Designing a minibinder against a bacterial phosphopantetheine adenylyltransferase

The target is phosphopantetheine adenylyltransferase from a Clostridiales bacterium, an enzyme of coenzyme A biosynthesis. The sequence used may be one domain of it. The binder is a minibinder of 86 residues.

Target sequence: MKLLFPGSFDPITLGHMDLIERAAQIADELHVVSFDNAAKRYLLSKEERLMLMQKATAHLGNVIVDSSDGMQVAYCREHGIGCVLRGLRNEMDLLYERDIAAANRQLGGLETLFLLSAPSVAHISSSVVRELVAFSADLTGFVPECVREYIQKLTH

Starting binder sequence: MFEKYKEEFEDLMDQLKNKALKEYGYDDEELVEFLKQHAVAFAAELGGYGDDDGDDQLDMDNEEDLKKALKVLKENKEKIYEVFSQ

This is the structural model for those sequences.
């Protein structure tokens, strides 16, 4: 089974890694894909995000890191992917994601699998990490070590 | 206040239908009804709302989020057409 795990990954966090590592155990291929859009301002460039995604997942042999400017349905059609992975941290995520999953299924038969975030990482988000970066705070416990080291160099 | 943005949303859906017919030969009433029902899904994906953070999930009962959704849909008409023309 091929899975797509979409996001901005700005940056990739331990919350993402929890889902990626668990999904990699059940999928034949896991596509971890950064979808860029013009409406968003990013902390890290596309190249920086891809590099850190690669480093963070290098120990996982069935993870494919990629980027796309298109829509998720188009990416999945191109790569023979029938299923999107999403994480659920809380009840608000469930209500939001349920409606999106219904649209994707109706649009092109794209199924959505959900993994519940581990309680130990449910508080972690890229927006929290970006806030910590803005205040030059320690990122230990929020992001992979390669991300922490890289961002420390940018602010040092 | 919502009424003018809801009217603007309906106008956008009609523009998408008419362009699909003109450019691709589709009279796609199904496209229009799909987008009316699932605007949040398209706007969220095209604008990156709630993609891997829950802090910016769209709420279509919120006026500011409706404005964001409309802007994203207007700016990405071609991507929408491509999904339905493929």
């Amino acid at each position: 089974m091929k899975l797509l795990f979409p996001g901005s990954f700005d940056p990739i966090t331990l919350g993402h890694m929890d889902l990626i590592e668990r999904a990699a155990q059940i999928a034949d291929e896991l596509h971890v894909v950064s979808f860029d859009n013009a409406a968003k301002r990013y902390l890290l460039s596309k190249e920086e995000r891809l590099m850190l995604m690669q480093k963070a997942t290098a120990h996982l042999g069935n993870v494919i890191v990629d980027s796309s400017d298109g829509m998720q349905v188009a990416y999945c059609r191109e790569h023979g992917i029938g299923c999107v992975l999403r994480g659920l941290r809380n009840e608000m995520d469930l209500l939001y994601e349920r409606d999106i999953a219904a649209a994707n299924r109706q649009l092109g038969g794209l199924e959505t699998l959900f993994l519940l975030s581990a309680p130990s990482v449910a508080h972690i988000s890229s927006s929290v990490v970006r806030e910590l970066v803005a205040f030059s705070a320690d990122l230990t416990g929020f992001v992979p070590e390669c991300v922490r080291e890289y961002i420390q160099k940018l602010t040092h | 206040m919502f009424e003018k943005y809801k009217e603007e949303f309906e106008d956008l859906m009609d523009q998408l239908k008419n362009k699909a017919l003109k450019e691709y030969g589709y009279d796609d009433e199904e496209l229009v009804e799909f987008l009316k029902q699932h605007a949040v899904a398209f706007a969220a994906e095209l604008g990156g709302y709630g993609d891997d953070d829950g802090d910016d999930q769209l709420d279509m009962d919120n006026e500011e989020d409706l404005k964001k959704a409309l802007k994203v849909l207007k700016e990405n008409k071609e991507k929408i057409y491509e999904v339905f023309s493929q």

The site on the target has two characters. One part is greasy, formed by M71, V73, Y96, I100, A103 and L107. The other is polar and largely basic, with S8, H16, K40, R86, R89, S126, S127 and R130, while D93, E97 and D99 add acidic spots. In the starting model, binder helix 3 (F34 to L46) and helix 4 (V83, F84) covered the greasy part, and an acidic loop (G48 to L58) reached the polar part. Every verdict on binding below is a prediction drawn from a modelled score of the interface, and the structures are computed too; nothing was measured. Each trial was compared with the parent, the best design so far.

Trial 1 made the edit E45K. Introduced into the binder, it gave a predicted affinity that was badly compromised, so the parent stayed as it was. E45, on helix 3, had packed on M71 and Q72, and its side chain had hydrogen-bonded to the backbone of Q72. K45 could not be placed reliably in the model. The reversed charge probably suited that polar contact poorly.

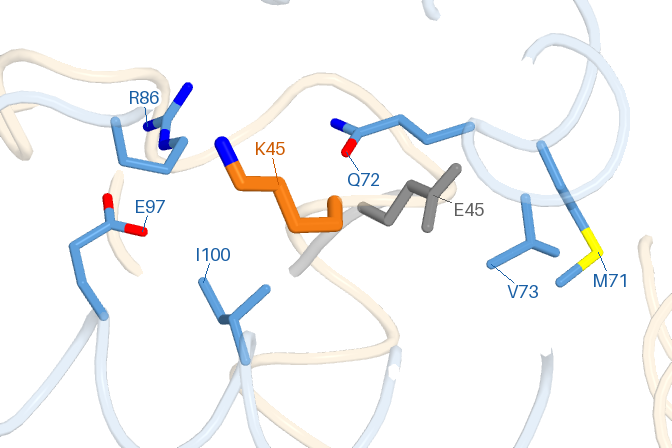
E45K on the binder, old side chain gray and new one orange, with target residues including M71, Q72 and V73 in blue. Dashes in these pictures mark polar contacts in a single prediction; a bond that most other predictions lack is treated as absent in the text.

Trial 2 combined G48Y and G54Q, both in the binder's loop. With these edits, the predicted affinity for the target fell sharply, and the parent was kept. The backbone of G48 had hydrogen-bonded to K40, and G54 had only grazed R89 and D93. Neither new side chain had a dependable position. Two larger residues may have crowded the loop, but the pair cannot be separated here.

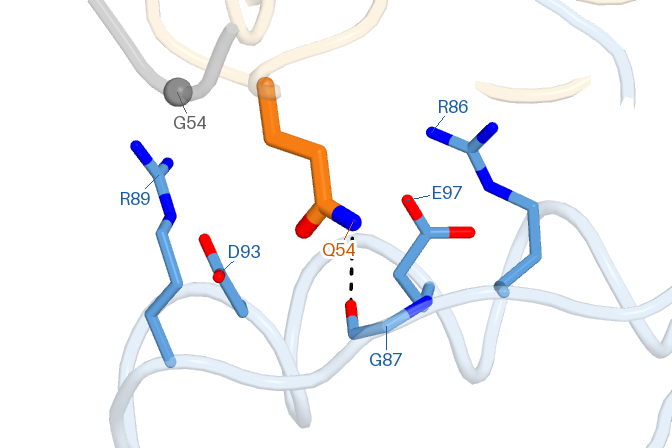
G54Q on the binder, with R86, R89, D93 and E97 among the target residues drawn.

Trial 3 combined A44S on helix 3 with Y49R in the loop. Variant A44S, Y49R, scored against the target: a large predicted loss in affinity. The parent did not change. A44 had lightly touched Y96 and I100, and Y49 had bonded to Y96 through its backbone rather than its ring. The model gave no trustworthy placement for either new residue, so the contacts do not show which edit did the harm.

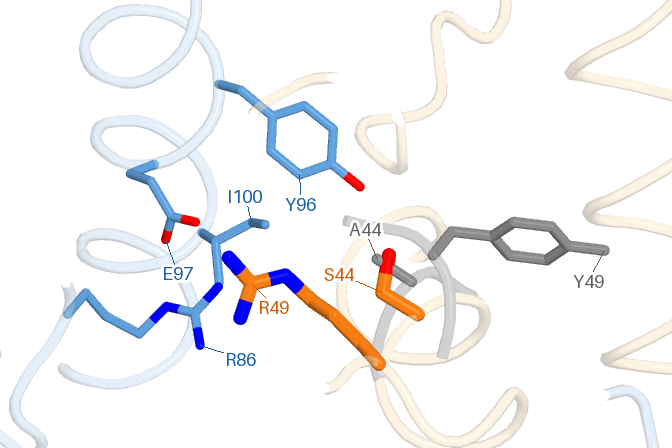
Y49R and A44S laid onto the earlier design's pose, with target residues R86, Y96, E97 and I100.

Trial 4 changed A44 to glutamate, A44E. Introduced into the binder, it gave a predicted affinity that was compromised, though less severely than in the trials before it, and the parent was retained. A44 sat lightly against Y96 and I100, and the position of E44 was uncertain. A larger, charged side chain was probably a poor match for the greasy surface of I100.

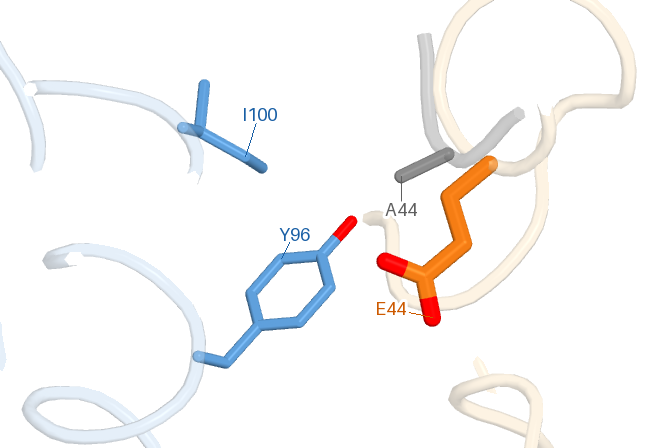
A44E on the binder, beside target residues Y96 and I100.

Trial 5 combined V40L on helix 3 with V83F on helix 4. With these edits, the predicted affinity for the target rose, and the double variant became the parent. V40 had made no lasting contact, whereas L40 packed on Y96 and I100. V83 had packed on M71 and L107; F83 kept both and added V73, although the backbone hydrogen bond from residue 83 to R77 was no longer seen. Larger nonpolar side chains probably covered more of the greasy surface, but the trial does not divide the gain between them.

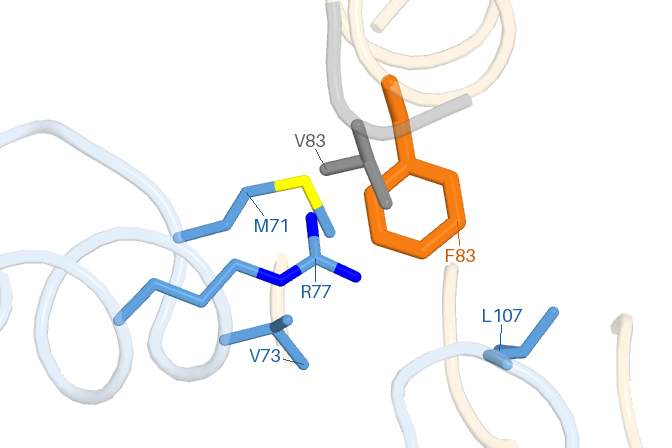
V83F on the binder, with target residues M71, V73, R77 and L107.

Trial 6 made the edit G54Y in the loop. Variant G54Y, scored against the target: a predicted gain in affinity. It became the parent. G54 had hardly met R89, while Y54 packed on it, a plausible pairing of an aromatic ring with a positively charged side chain. Q37 also gained a hydrogen bond to D99, while the backbone of D53 lost one to R89.

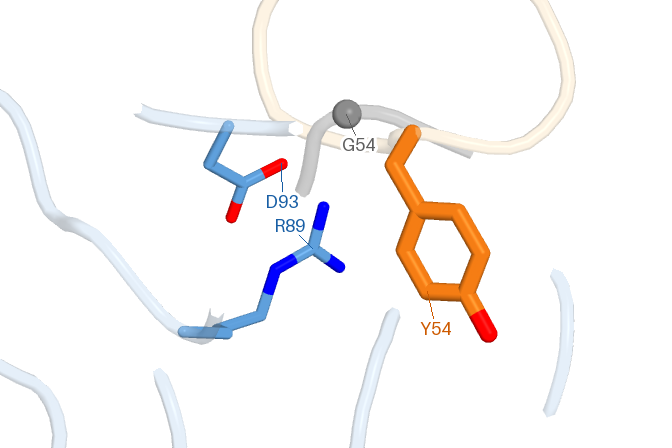
G54Y on the binder, with target residues R89 and D93.

Trial 7 made the edit G48P. Introduced into the binder, it gave a predicted affinity that was severely compromised, and the parent stayed in place. G48 lay lightly against N37 and K40, and P48 had no settled position. Proline is bulkier and stiffer than glycine, which may have disturbed the loop here.

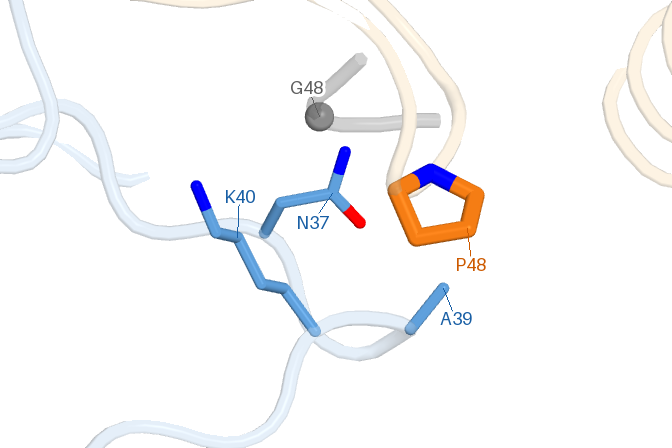
G48P on the binder, with target residues N37, A39 and K40.

Trial 8 made the edit A41M on helix 3. With A41M, the predicted affinity of the binder for the target rose, and this variant became the parent. A41 had packed on I100 alone; M41 packed on I100 and A103. The longer nonpolar side chain probably filled more of this greasy patch, even though H38 lost its hydrogen bond to Q106.

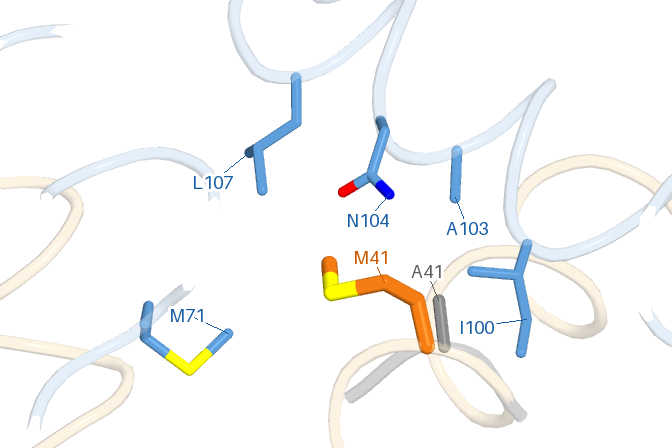
A41M on the binder, with target residues M71, I100, A103, N104 and L107.

Trial 9 made the edit D11S on helix 1. Variant D11S, scored against the target: no real change in predicted affinity. The parent was not replaced. Neither D11 nor S11 had a steady contact with the target, which fits the flat result. A salt bridge from D53 to K40 appeared, without a visible benefit.

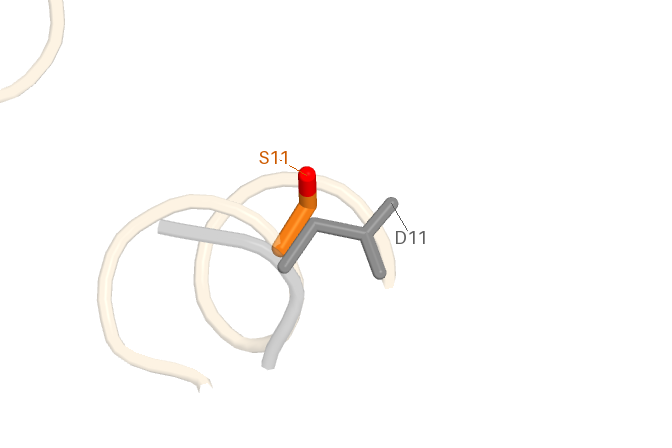
D11S on the binder, with no target residue close enough to be drawn.

Trial 10 made the edit D51F. Introduced into the binder, it gave a predicted affinity that was heavily compromised, and the parent was kept. D51 had packed on G7 and S8, hydrogen-bonded to S8 and formed a salt bridge with K40, while its backbone bonded to R86. F51 could not be positioned with confidence. A phenylalanine side chain can supply neither the charge nor the hydrogen bonds, which probably explains the loss.

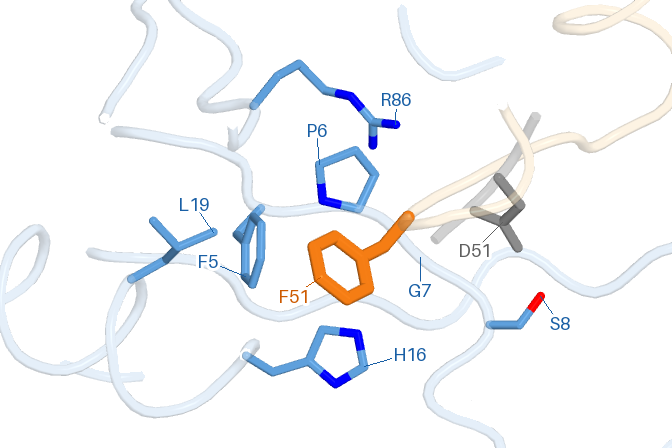
D51F laid onto the earlier design's pose, with target residues including G7, S8, H16 and R86.

Trial 11 combined Q57M in the loop with L66Y on helix 4. With these edits, the predicted affinity for the target fell steeply, and the parent remained. Q57 had hydrogen-bonded to D93 and packed on Y96; M57 kept only the packing. Y54 gained contacts with Y96 and E97, but Q37 lost its hydrogen bond to D99. Residue 66 touched no target residue before or after. The pair alone does not show which edit was costly.

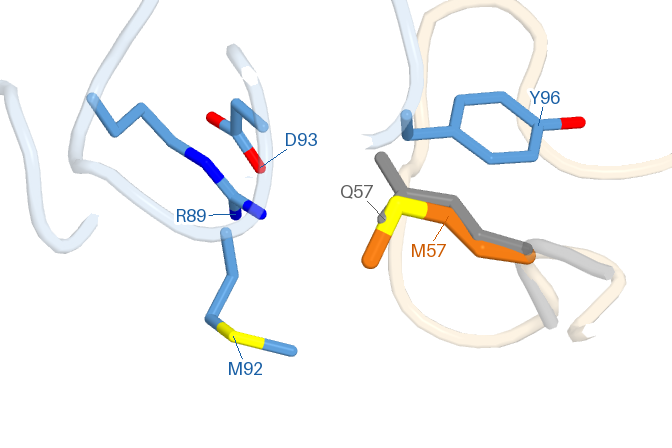
Q57M on the binder, with target residues R89, M92, D93 and Y96.

Trial 12 tested Q57M by itself. Variant Q57M, scored against the target: essentially no change in predicted affinity. The parent was left as it was. M57 gave up the hydrogen bond to D93 but packed on M92 as well as Y96, and Y54 again reached Y96 and E97. The added nonpolar packing may have offset the lost polar contact.

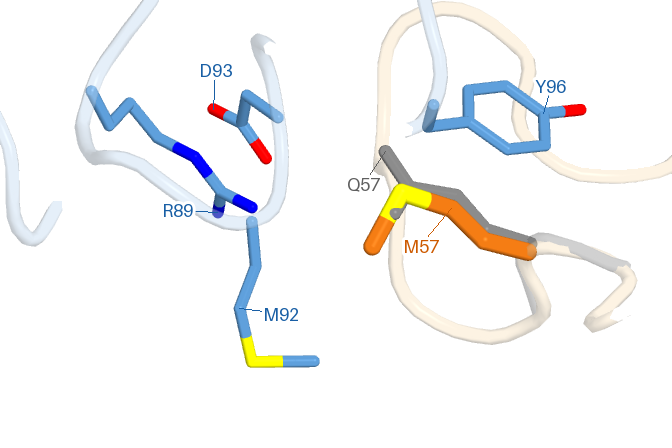
Q57M as a single edit, with target residues R89, M92, D93 and Y96.

Trial 13 tested L66Y by itself. Introduced into the binder, it gave a predicted affinity that was strongly compromised, so the parent stood. This edit alone was enough for a large loss, though residue 66 never met the target. Y26 lost a hydrogen bond to Q106 and Q37 lost one to D99. The larger, more polar tyrosine may have disturbed the binder's own packing, but the contacts do not prove it.

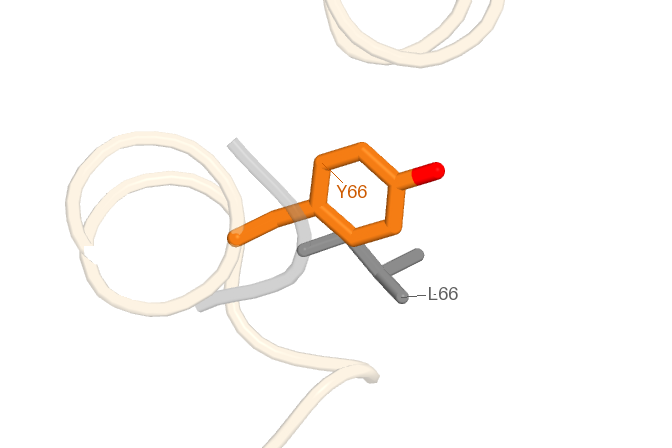
L66Y on the binder, with no target residue close enough to be drawn.

Trial 14 made the edit M13P, in a loop away from the target. With M13P, the predicted affinity for the target fell sharply, and the parent was unchanged. Neither M13 nor P13 touched the target, yet M41 lost its packing on I100 and Y26 its hydrogen bond to Q106. Stiff proline may have shifted the binder's fold, an effect that contacts alone cannot confirm.

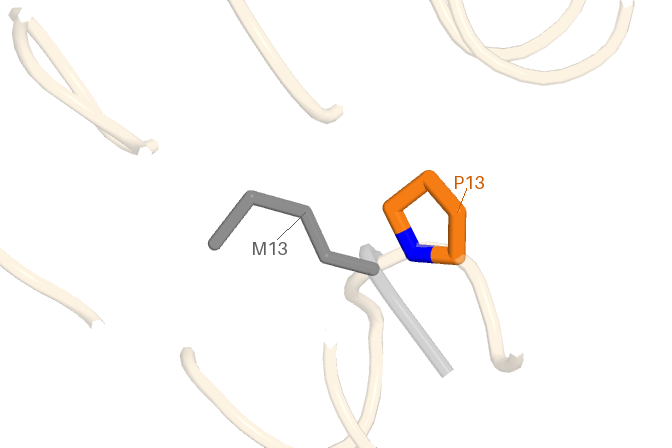
M13P on the binder, with no target residue close enough to be drawn.

Trial 15 combined A44V with Q57M. Variant A44V, Q57M, scored against the target: a predicted loss in affinity. The parent was retained. V44 packed on Y96 and I100, which A44 had only brushed, while M57 lost the bond to D93 and kept Y96. Since Q57M had been neutral alone, suspicion falls on A44V, though the contacts at residue 44 had improved.

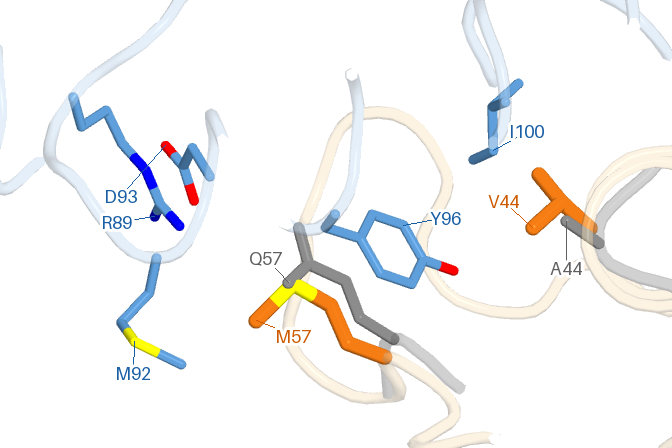
Q57M and A44V on the binder, with target residues R89, M92, D93, Y96 and I100.

Trial 16 combined D51E and D52H. Introduced into the binder, they gave a predicted affinity that was drastically compromised, and the parent was kept. D51 had bonded with S8 and K40; D52 had packed on G7, S8 and H16 and hydrogen-bonded to H16 and to the backbone of S8 and F9. Neither replacement was placed reliably. Glutamate keeps the charge but is longer, and histidine lacks aspartate's negative charge, so both may have fitted poorly; their shares cannot be separated.

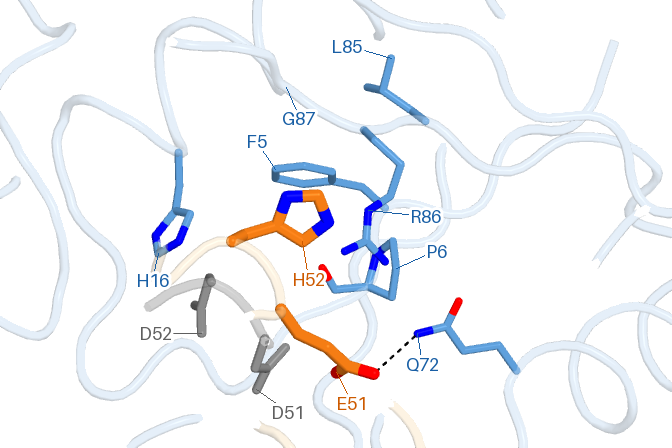
D52H and D51E on the binder, with target residues including H16, Q72 and R86.

Trial 17 tested A44V by itself. With A44V, the predicted affinity of the binder for the target fell a long way, and the parent was not replaced. V44 again packed on Y96 and I100, but L46 lost its packing on M71 and Q37 its hydrogen bond to D99. The bulkier side chain may have gained local contact at the expense of its neighbors.

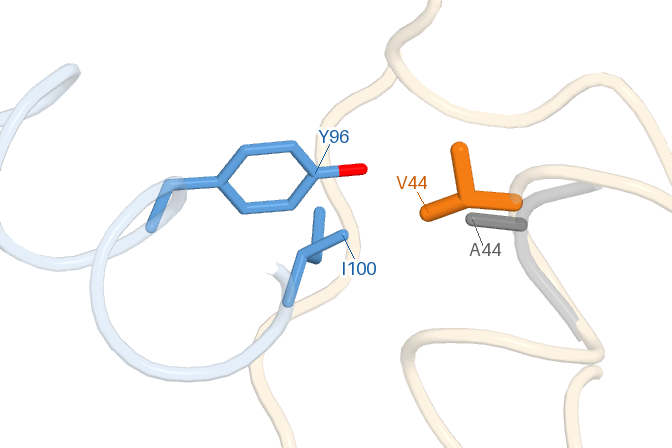
A44V on the binder, with target residues Y96 and I100.

The overall best design was therefore the parent set in trial 8, carrying V40L, V83F, G54Y and A41M. Its predicted affinity was far better than that of the starting binder.

Final binder sequence: MFEKYKEEFEDLMDQLKNKALKEYGYDDEELVEFLKQHALMFAAELGGYGDDDYDDQLDMDNEEDLKKALKVLKENKEKIYEFFSQ

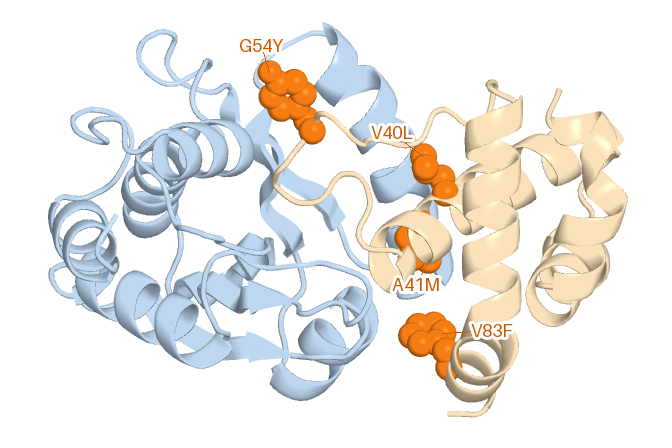
The whole final complex, target pale blue and binder pale orange, with the side chains that differ from the start as orange spheres.

What this target wants, as far as the predictions go, is a greasy helical face joined to an acidic loop. On helix 3, they favor a long nonpolar side chain at 41, against I100 and A103. Leucine at 40 and phenylalanine at 83 are favored as a pair, against Y96, I100, M71, V73 and L107, with their separate worth unknown. At 44 they favor plain alanine: valine and glutamate each lowered the prediction alone, and serine did so alongside another edit. Position 45 favors glutamate over lysine, near Q72.

In the loop, the predictions favor aspartate at 51, facing S8 and K40. Aspartate at 52, near H16, is also favored, but only a paired edit tested it. Tyrosine at 54 suits R89, while 57 accepts glutamine or methionine. Position 48 is best left as glycine: proline failed there alone, and tyrosine failed in a pair. Residues that never touch the target need care too. Serine was tolerated at 11, but tyrosine at 66 and proline at 13 were costly, so the predictions favor leaving those last two positions alone.